# Mutating a nanobody against a bacterial acyl-CoA thioesterase

The target is a bacterial acyl-CoA thioesterase.

Target sequence: MTEHAEFVVEIPFHDIDLMRVVWHGHYYKYFELARTELFRRHHLDIDQMKELGLMFPVIESHCRYVSSLKYGETAVIRARMVEVEYRLKVTYQVFEATTERRVAKGYTIQVAVNAETGEMHMATPPVIRDLFEA

Starting nanobody, numbered sequentially along the chain: QVQLVESGGGLVQAGGSLRLSCAASGFTDRILFHHWYRQAPGKEREWVAAIRVSKGETHYADSVKGRFTISRDNAKNTVYLQMNSLKPEDTAVYYCNVRALLRGGGSDNYWGQGTQVTVSA

Modelled complex:
Amino acid sequence: MTEHAEFVVEIPFHDIDLMRVVWHGHYYKYFELARTELFRRHHLDIDQMKELGLMFPVIESHCRYVSSLKYGETAVIRARMVEVEYRLKVTYQVFEATTERRVAKGYTIQVAVNAETGEMHMATPPVIRDLFEA
Amino acid sequence: QVQLVESGGGLVQAGGSLRLSCAASGFTDRILFHHWYRQAPGKEREWVAAIRVSKGETHYADSVKGRFTISRDNAKNTVYLQMNSLKPEDTAVYYCNVRALLRGGGSDNYWGQGTQVTVSA
Repeated sequence: MTEHAEFVVEIPFHDIDLMRVVWHGHYYKYFELARTELFRRHHLDIDQMKELGLMFPVIESHCRYVSSLKYGETAVIRARMVEVEYRLKVTYQVFEATTERRVAKGYTIQVAVNAETGEMHMATPPVIRDLFEA
Repeated sequence: QVQLVESGGGLVQAGGSLRLSCAASGFTDRILFHHWYRQAPGKEREWVAAIRVSKGETHYADSVKGRFTISRDNAKNTVYLQMNSLKPEDTAVYYCNVRALLRGGGSDNYWGQGTQVTVSA
């Protein structure tokens, strides 16, 4: 599991808080954008999830902030799948696109859930694991 | 096939000048940034300069400000690095880098093979 995906966010004015930097909570939104790109590259988009009868709720999120982003800056969010056997753990690195200044890092953990019953799978279904374990 | 080809490196005496070129070909996606990086033997690769394609905004590492100038010919998809007042510590392999915006917001990062710059005392 060494492949990553990157997503670019041009920082919009409405993401800026009173301190003139991106409000810390928006980083989870940025994480999701990069995770969606990562999943798409591994052929796991919304349509495939529906066809498989699965949902993937986030059960844990973490972000550590290193420096700030400002309006007019461009962020790159790099996502990497690091665990897939029992849960889907994705790690994130956020950096400013021009100088590659480190901005933040973190992770999310998702679990596979039967979309009809709501039951959590104790292990990630093989059809999902195979998408990320080339 | 996406390719980045650097050229213009060579041997030059301290105080001299060189102009590097990076020709970008095969890109079908929008180019957001061109970067120059360099790597001296035994050192980590370091960022040198960047140009934001859409606005032509340029940025430089402190170590090269006032001596190096990055520029771009939009019609040729070619970026240049004019290096003046060269110092022995500028000796390195110089790499061109392109960050492209994919449809849907994803991004890919592309590297050239590098060109050697050697500055003699």

All structures and binding effects described here are computed predictions, not laboratory measurements.

## Leu102 to Thr and Gly105 to Ala

This candidate is a far poorer predicted binder than the start, with no reliable pose. In the nanobody's CDR3, Leu102 grazes target Glu37 and Arg41, while Gly105 hydrogen-bonds backbone to backbone with target Val8. Glycine may allow a loop shape that other residues disfavor.

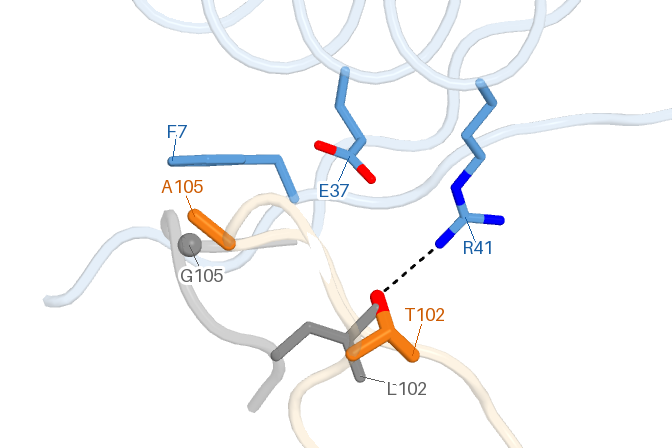
Gly105 to Ala and Leu102 to Thr near target Phe7, Glu37 and Arg41, with old side chains gray, new ones orange and target residues blue. Dashes in these pictures mark polar contacts in a single prediction; some don't hold up in repeat predictions, and the text doesn't count them.

## Arg30 to Pro and Ser107 to Ala

Computed binding goes down. CDR1 position 30 makes no stable contact either way. In CDR3, Ala107 keeps serine's backbone bond to target Glu6 and adds one to Arg41, but stops packing against Glu6 and Val8. The starting design remains the current lead.

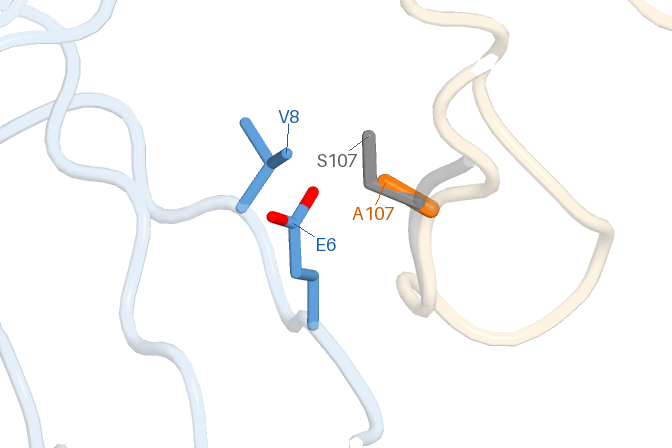
Ser107 to Ala beside target Glu6 and Val8.

## Gly105 to Gln and Asp108 to Trp

Predicted affinity decreases sharply, and no dependable pose emerges. The candidate replaces the flexible glycine and removes the charge that lets CDR3's Asp108 form a salt bridge with target Arg41. Either could be responsible.

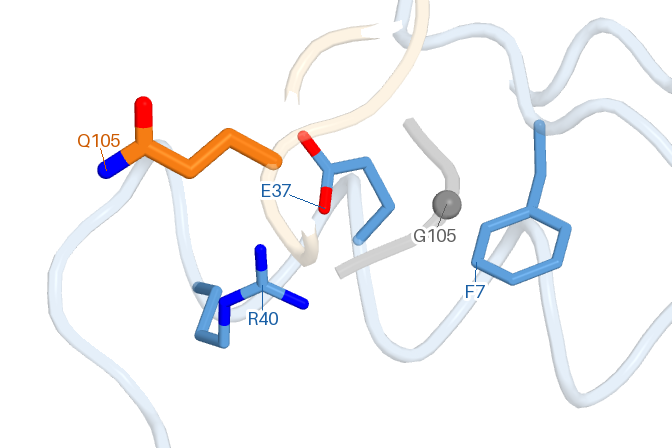
Gly105 to Gln, overlaid on the earlier design's pose, near target Phe7, Glu37 and Arg40.

## Gly104 to Tyr and Asp108 to Lys

Predicted binding is greatly reduced, leaving the pose uncertain. CDR3's Gly104 only brushes target Phe7. Lysine puts a positive charge where aspartate paired with target Arg41, so repulsion is plausible, though the tyrosine may also contribute.

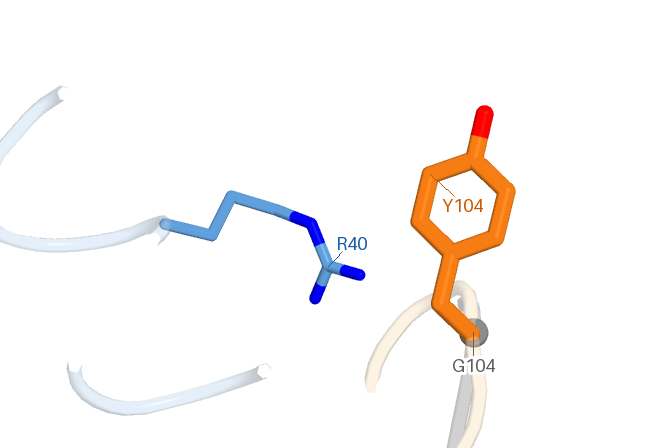
Gly104 to Tyr near target Arg40.

## Phe33 to Leu and Gly104 to His

This candidate is a better predicted binder and becomes the current lead. In CDR1, Leu33 keeps phenylalanine's packing against target Ala97 and Thr98 but loses Thr74. His104 packs against and hydrogen-bonds to target Glu37 and Arg40, and the nanobody's Leu101 now meets target Val8. Histidine can both donate and accept hydrogen bonds, which may suit this mixed-charge helix.

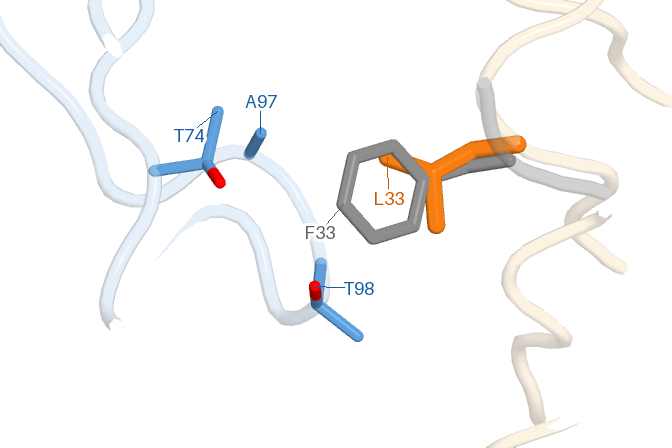
Phe33 to Leu beside target Thr74, Ala97 and Thr98.

## Leu33 to Phe and Ser107 to Ala

Computed binding goes down steeply. Phe33 regains target Thr74, while Ala107 retains its backbone bonds but shifts its packing from target Glu6 to Val8. The nanobody's Leu101 loses Val8, suggesting that CDR3 sits less favorably.

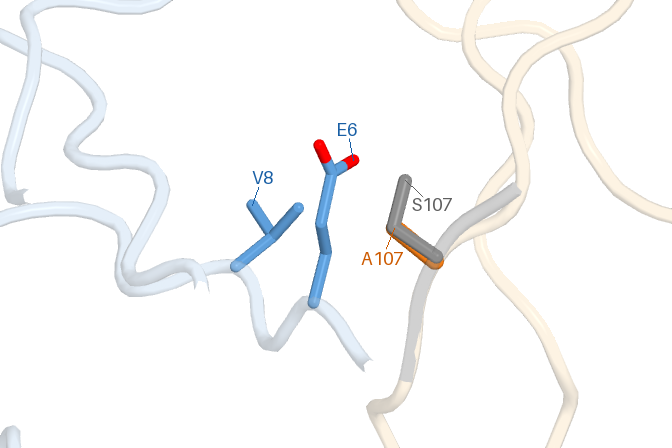
Ser107 to Ala with target Glu6 and Val8.

## Gly105 to Phe and Gly106 to Lys

The result is a much poorer predicted binder without a trustworthy pose. In the current lead, Gly105 bonds to target Val8's backbone and Gly106 skims target Glu6, Phe7 and Glu37. Large side chains may crowd this closely fitted stretch of CDR3.

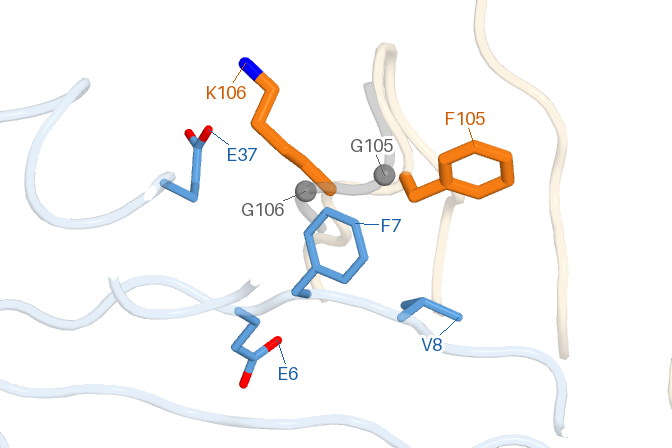
Gly105 to Phe and Gly106 to Lys near target Glu6, Phe7, Val8 and Glu37.

## Leu102 to Glu and Asn109 to Thr

Predicted affinity increases, and both mutations join the current lead. Where leucine made only glancing contact, Glu102 forms salt bridges with target Arg40 and Arg41. These plausibly outweigh its proximity to negatively charged target Glu37 and the loss of hydrogen bonds from the nanobody's Trp47 and Ser107. CDR3's Thr109 just reaches target Glu6, whereas asparagine had no stable contact.

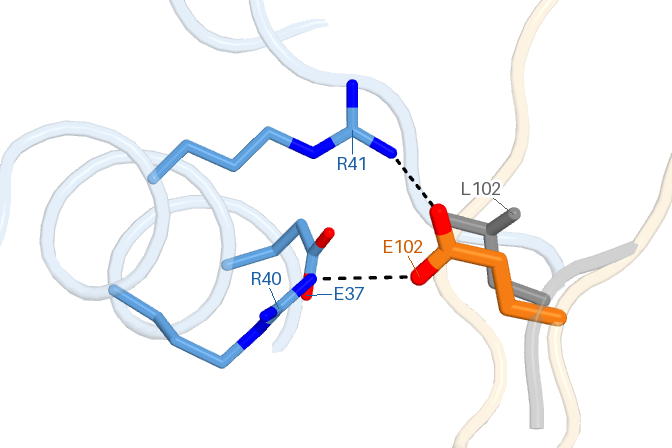
Leu102 to Glu among target Glu37, Arg40 and Arg41.

## Arg30 to Asn and Ala100 to Thr

Predicted binding is improved, making this the current lead. Arg30 only grazed target Glu10, Asn30 has no lasting contact, and CDR3 position 100 has none before or after. The contacts do not explain the gain.

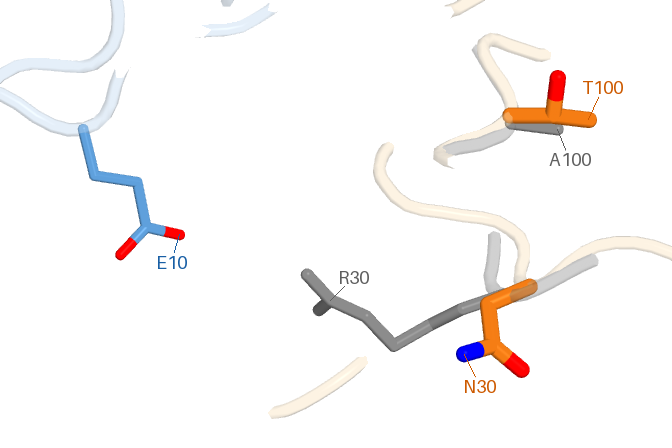
Arg30 to Asn and Ala100 to Thr, with target Glu10.

## Arg99 to Lys and Thr109 to Asp

Predicted affinity decreases substantially. In CDR3, Lys99 preserves arginine's salt bridge with target Glu6 and its packing against Val76. Asp109, however, puts a negative charge near that same glutamate. Repulsion is a likely cause, although lysine may also be an imperfect substitute.

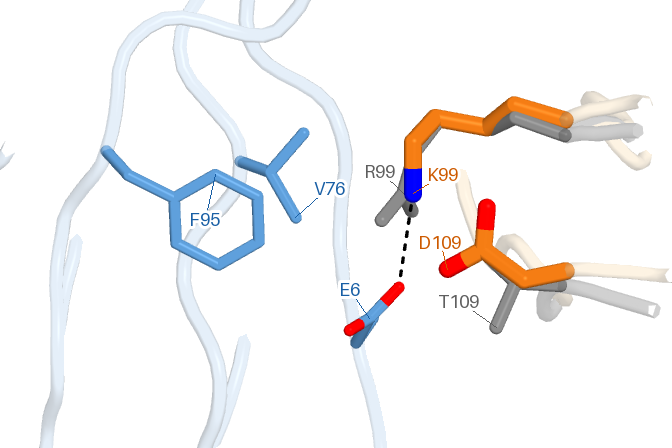
Arg99 to Lys and Thr109 to Asp near target Glu6, Val76 and Phe95.

## Arg52 to Gln and Gly106 to Leu

Computed binding goes down markedly. CDR2's Arg52 forms a salt bridge with target Glu10 and a hydrogen bond to Thr74; neutral glutamine bonds to target Thr98 instead. Leu106 packs against target Phe7 and Glu37, but the nanobody's Glu102 loses target Arg41 and its Leu32 loses target Val8. The added packing apparently cannot repay these losses.

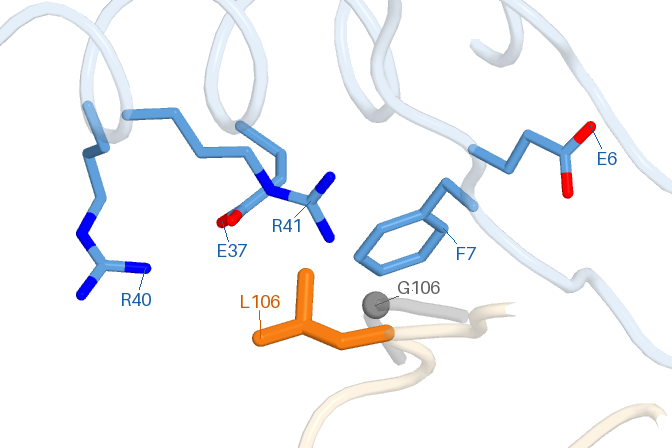
Gly106 to Leu among target Glu6, Phe7, Glu37, Arg40 and Arg41.

## Gly106 to Pro and Asp108 to His

This candidate is a poorer predicted binder. Pro106 rests against target Phe7 and Glu37, which glycine only skimmed, while His108 offers target Arg41 a hydrogen bond in place of a salt bridge. The nanobody's Glu102 also loses its bridge, leaving that arginine without either acidic partner.

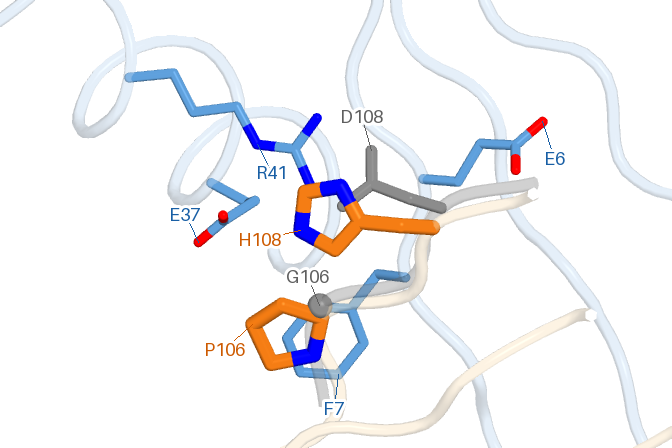
Gly106 to Pro and Asp108 to His near target Glu6, Phe7, Glu37 and Arg41.

## Gly105 to Leu and Asp108 to Gln

Predicted binding is strongly reduced. Leu105 keeps the backbone bond to target Val8 and adds packing against Phe7, while Gln108 merely leans on target Arg41. The lost salt bridge or strain in the loop could outweigh the extra contact.

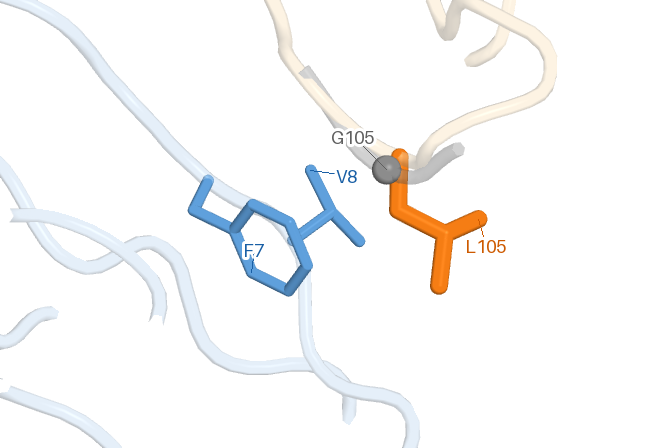
Gly105 to Leu beside target Phe7 and Val8.

## Ala50 to Pro and Thr109 to Gln

Predicted binding is essentially unchanged, so the current lead stays. CDR2's Pro50 packs against target Thr98, which alanine only brushed, but the nanobody's Leu33 loses that contact and its His35 loses a bond to target Ala97's backbone. Gln109 remains peripheral, grazing target Glu6 and Arg78. Gains and losses seem to cancel.

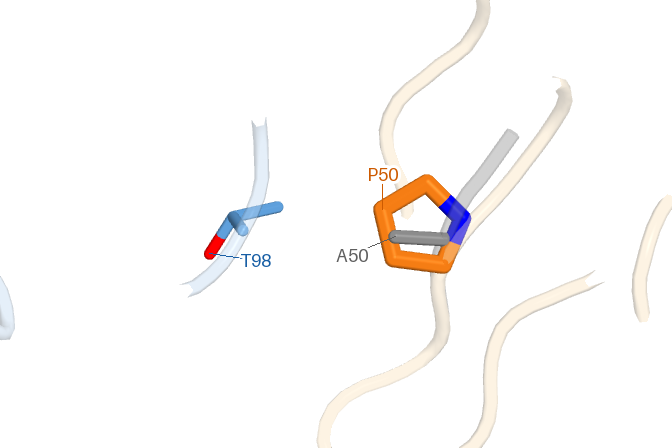
Ala50 to Pro beside target Thr98.

## Lys55 to Asp and Ser107 to Ala

Predicted affinity decreases by a wide margin. CDR2 position 55 has no stable contact either way, and Ala107 keeps its contacts with target Glu6 while adding a backbone bond to Arg41. However, the nanobody's Arg52 lets go of target Glu10 and Thr74. The new aspartate may draw that arginine away.

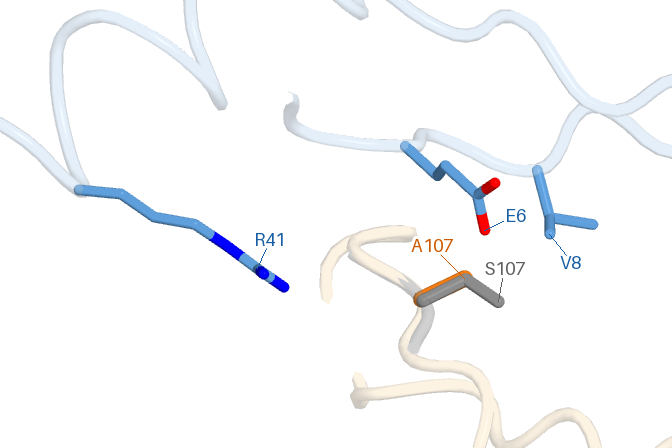
Lys55 to Asp is not drawn; Ser107 to Ala appears with target Glu6, Val8 and Arg41.

## Ala50 to Val and Asp108 to Phe

Computed binding goes down. Val50 packs against target Thr98, but as with proline, the nanobody's His35 loses its bond to target Ala97. Phe108 lies against target Arg41 without balancing its charge, and the salt bridge from the nanobody's Glu102 to that arginine disappears too.

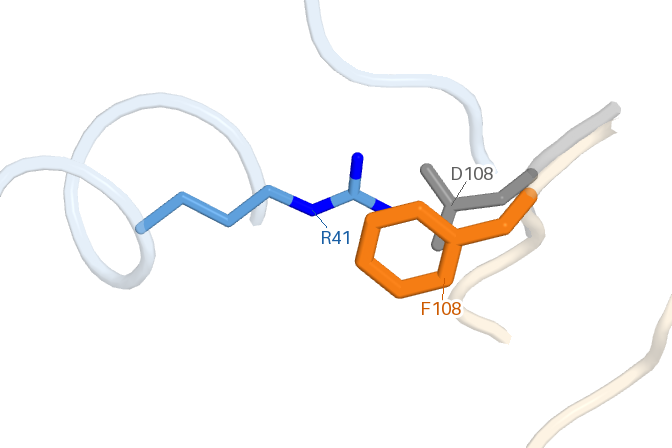
Asp108 to Phe beside target Arg41.

## Leu33 to Thr and Asp108 to Asn

Predicted binding is reduced. The smaller Thr33 keeps target Thr98 but loses Ala97, and the nanobody's His35 loses its bonds to both residues' backbones. Asn108 resembles aspartate in shape yet only hydrogen-bonds to target Arg41, suggesting that the charge matters.

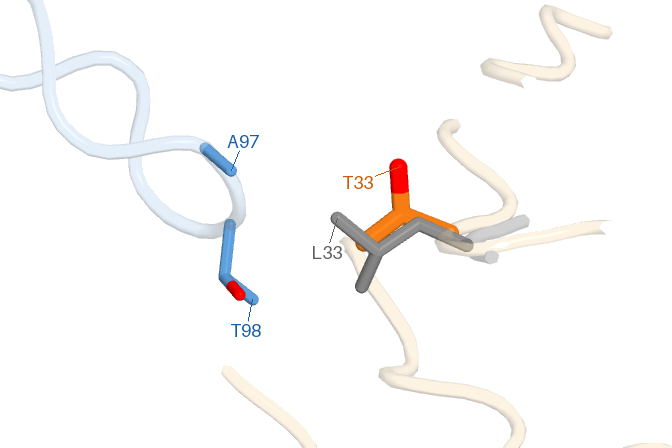
Leu33 to Thr beside target Ala97 and Thr98.

## Gly105 to Ala and Gly106 to Ala

This candidate is a poorer predicted binder. Ala105 keeps the backbone bond to target Val8 and packs against Phe7, while Ala106 packs against target Glu37. These added contacts do not explain the decline; lost glycine flexibility might.

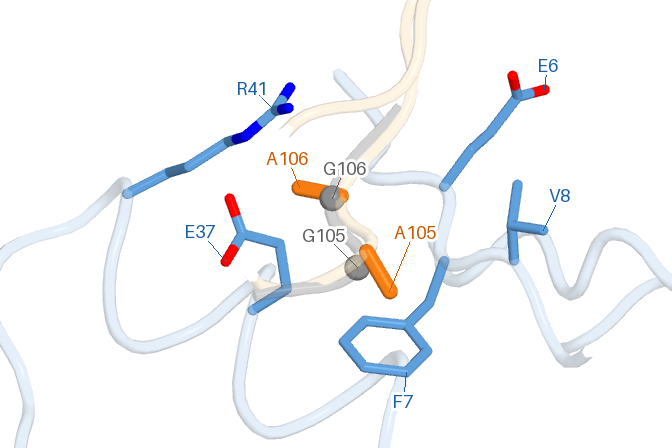
Gly105 to Ala and Gly106 to Ala near target Glu6, Phe7, Val8, Glu37 and Arg41.

## What the predictions favor

The best design carries Arg30 to Asn, Phe33 to Leu, Ala100 to Thr, Leu102 to Glu, Gly104 to His and Asn109 to Thr. It is a far better predicted binder than the start, with a confidently modelled interface.

Final sequence: QVQLVESGGGLVQAGGSLRLSCAASGFTDNILLHHWYRQAPGKEREWVAAIRVSKGETHYADSVKGRFTISRDNAKNTVYLQMNSLKPEDTAVYYCNVRTLERHGGSDTYWGQGTQVTVSA

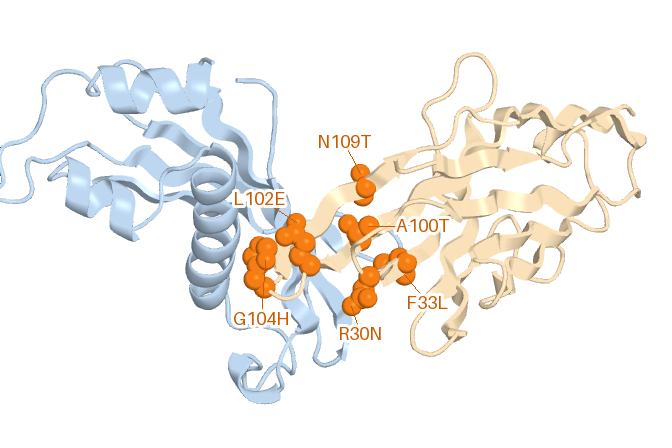
The final complex, with the target pale blue, the nanobody pale orange and side chains that differ from the start as orange spheres.

Because mutations came in pairs, individual preferences are inferences. At the target's helix, the predictions favor charged and polar partners: the nanobody's Glu102 for Arg40 and Arg41, Asp108 for Arg41, and His104 for Glu37 and Arg40.

Along the target strand bearing Glu6 and Val8, they favor backbone pairing through the nanobody's Gly105 and Ser107, with a flexible Gly106 between and hydrophobic Leu32 and Leu101 against Val8. The nanobody's Arg99 and Arg52 supply positive charges for target Glu6 and Glu10.

The target's Ala97 to Glu100 loop is held by packing from the nanobody's Leu33, Trp47 and His59 and hydrogen bonds from its His35, Tyr37 and Trp47.

The predictions argue against replacing the nanobody's Gly105, Gly106 or Ser107, removing the negative charge at 108, or introducing one at 109 or 55. Extra packing is not favored when it comes at the cost of a salt bridge.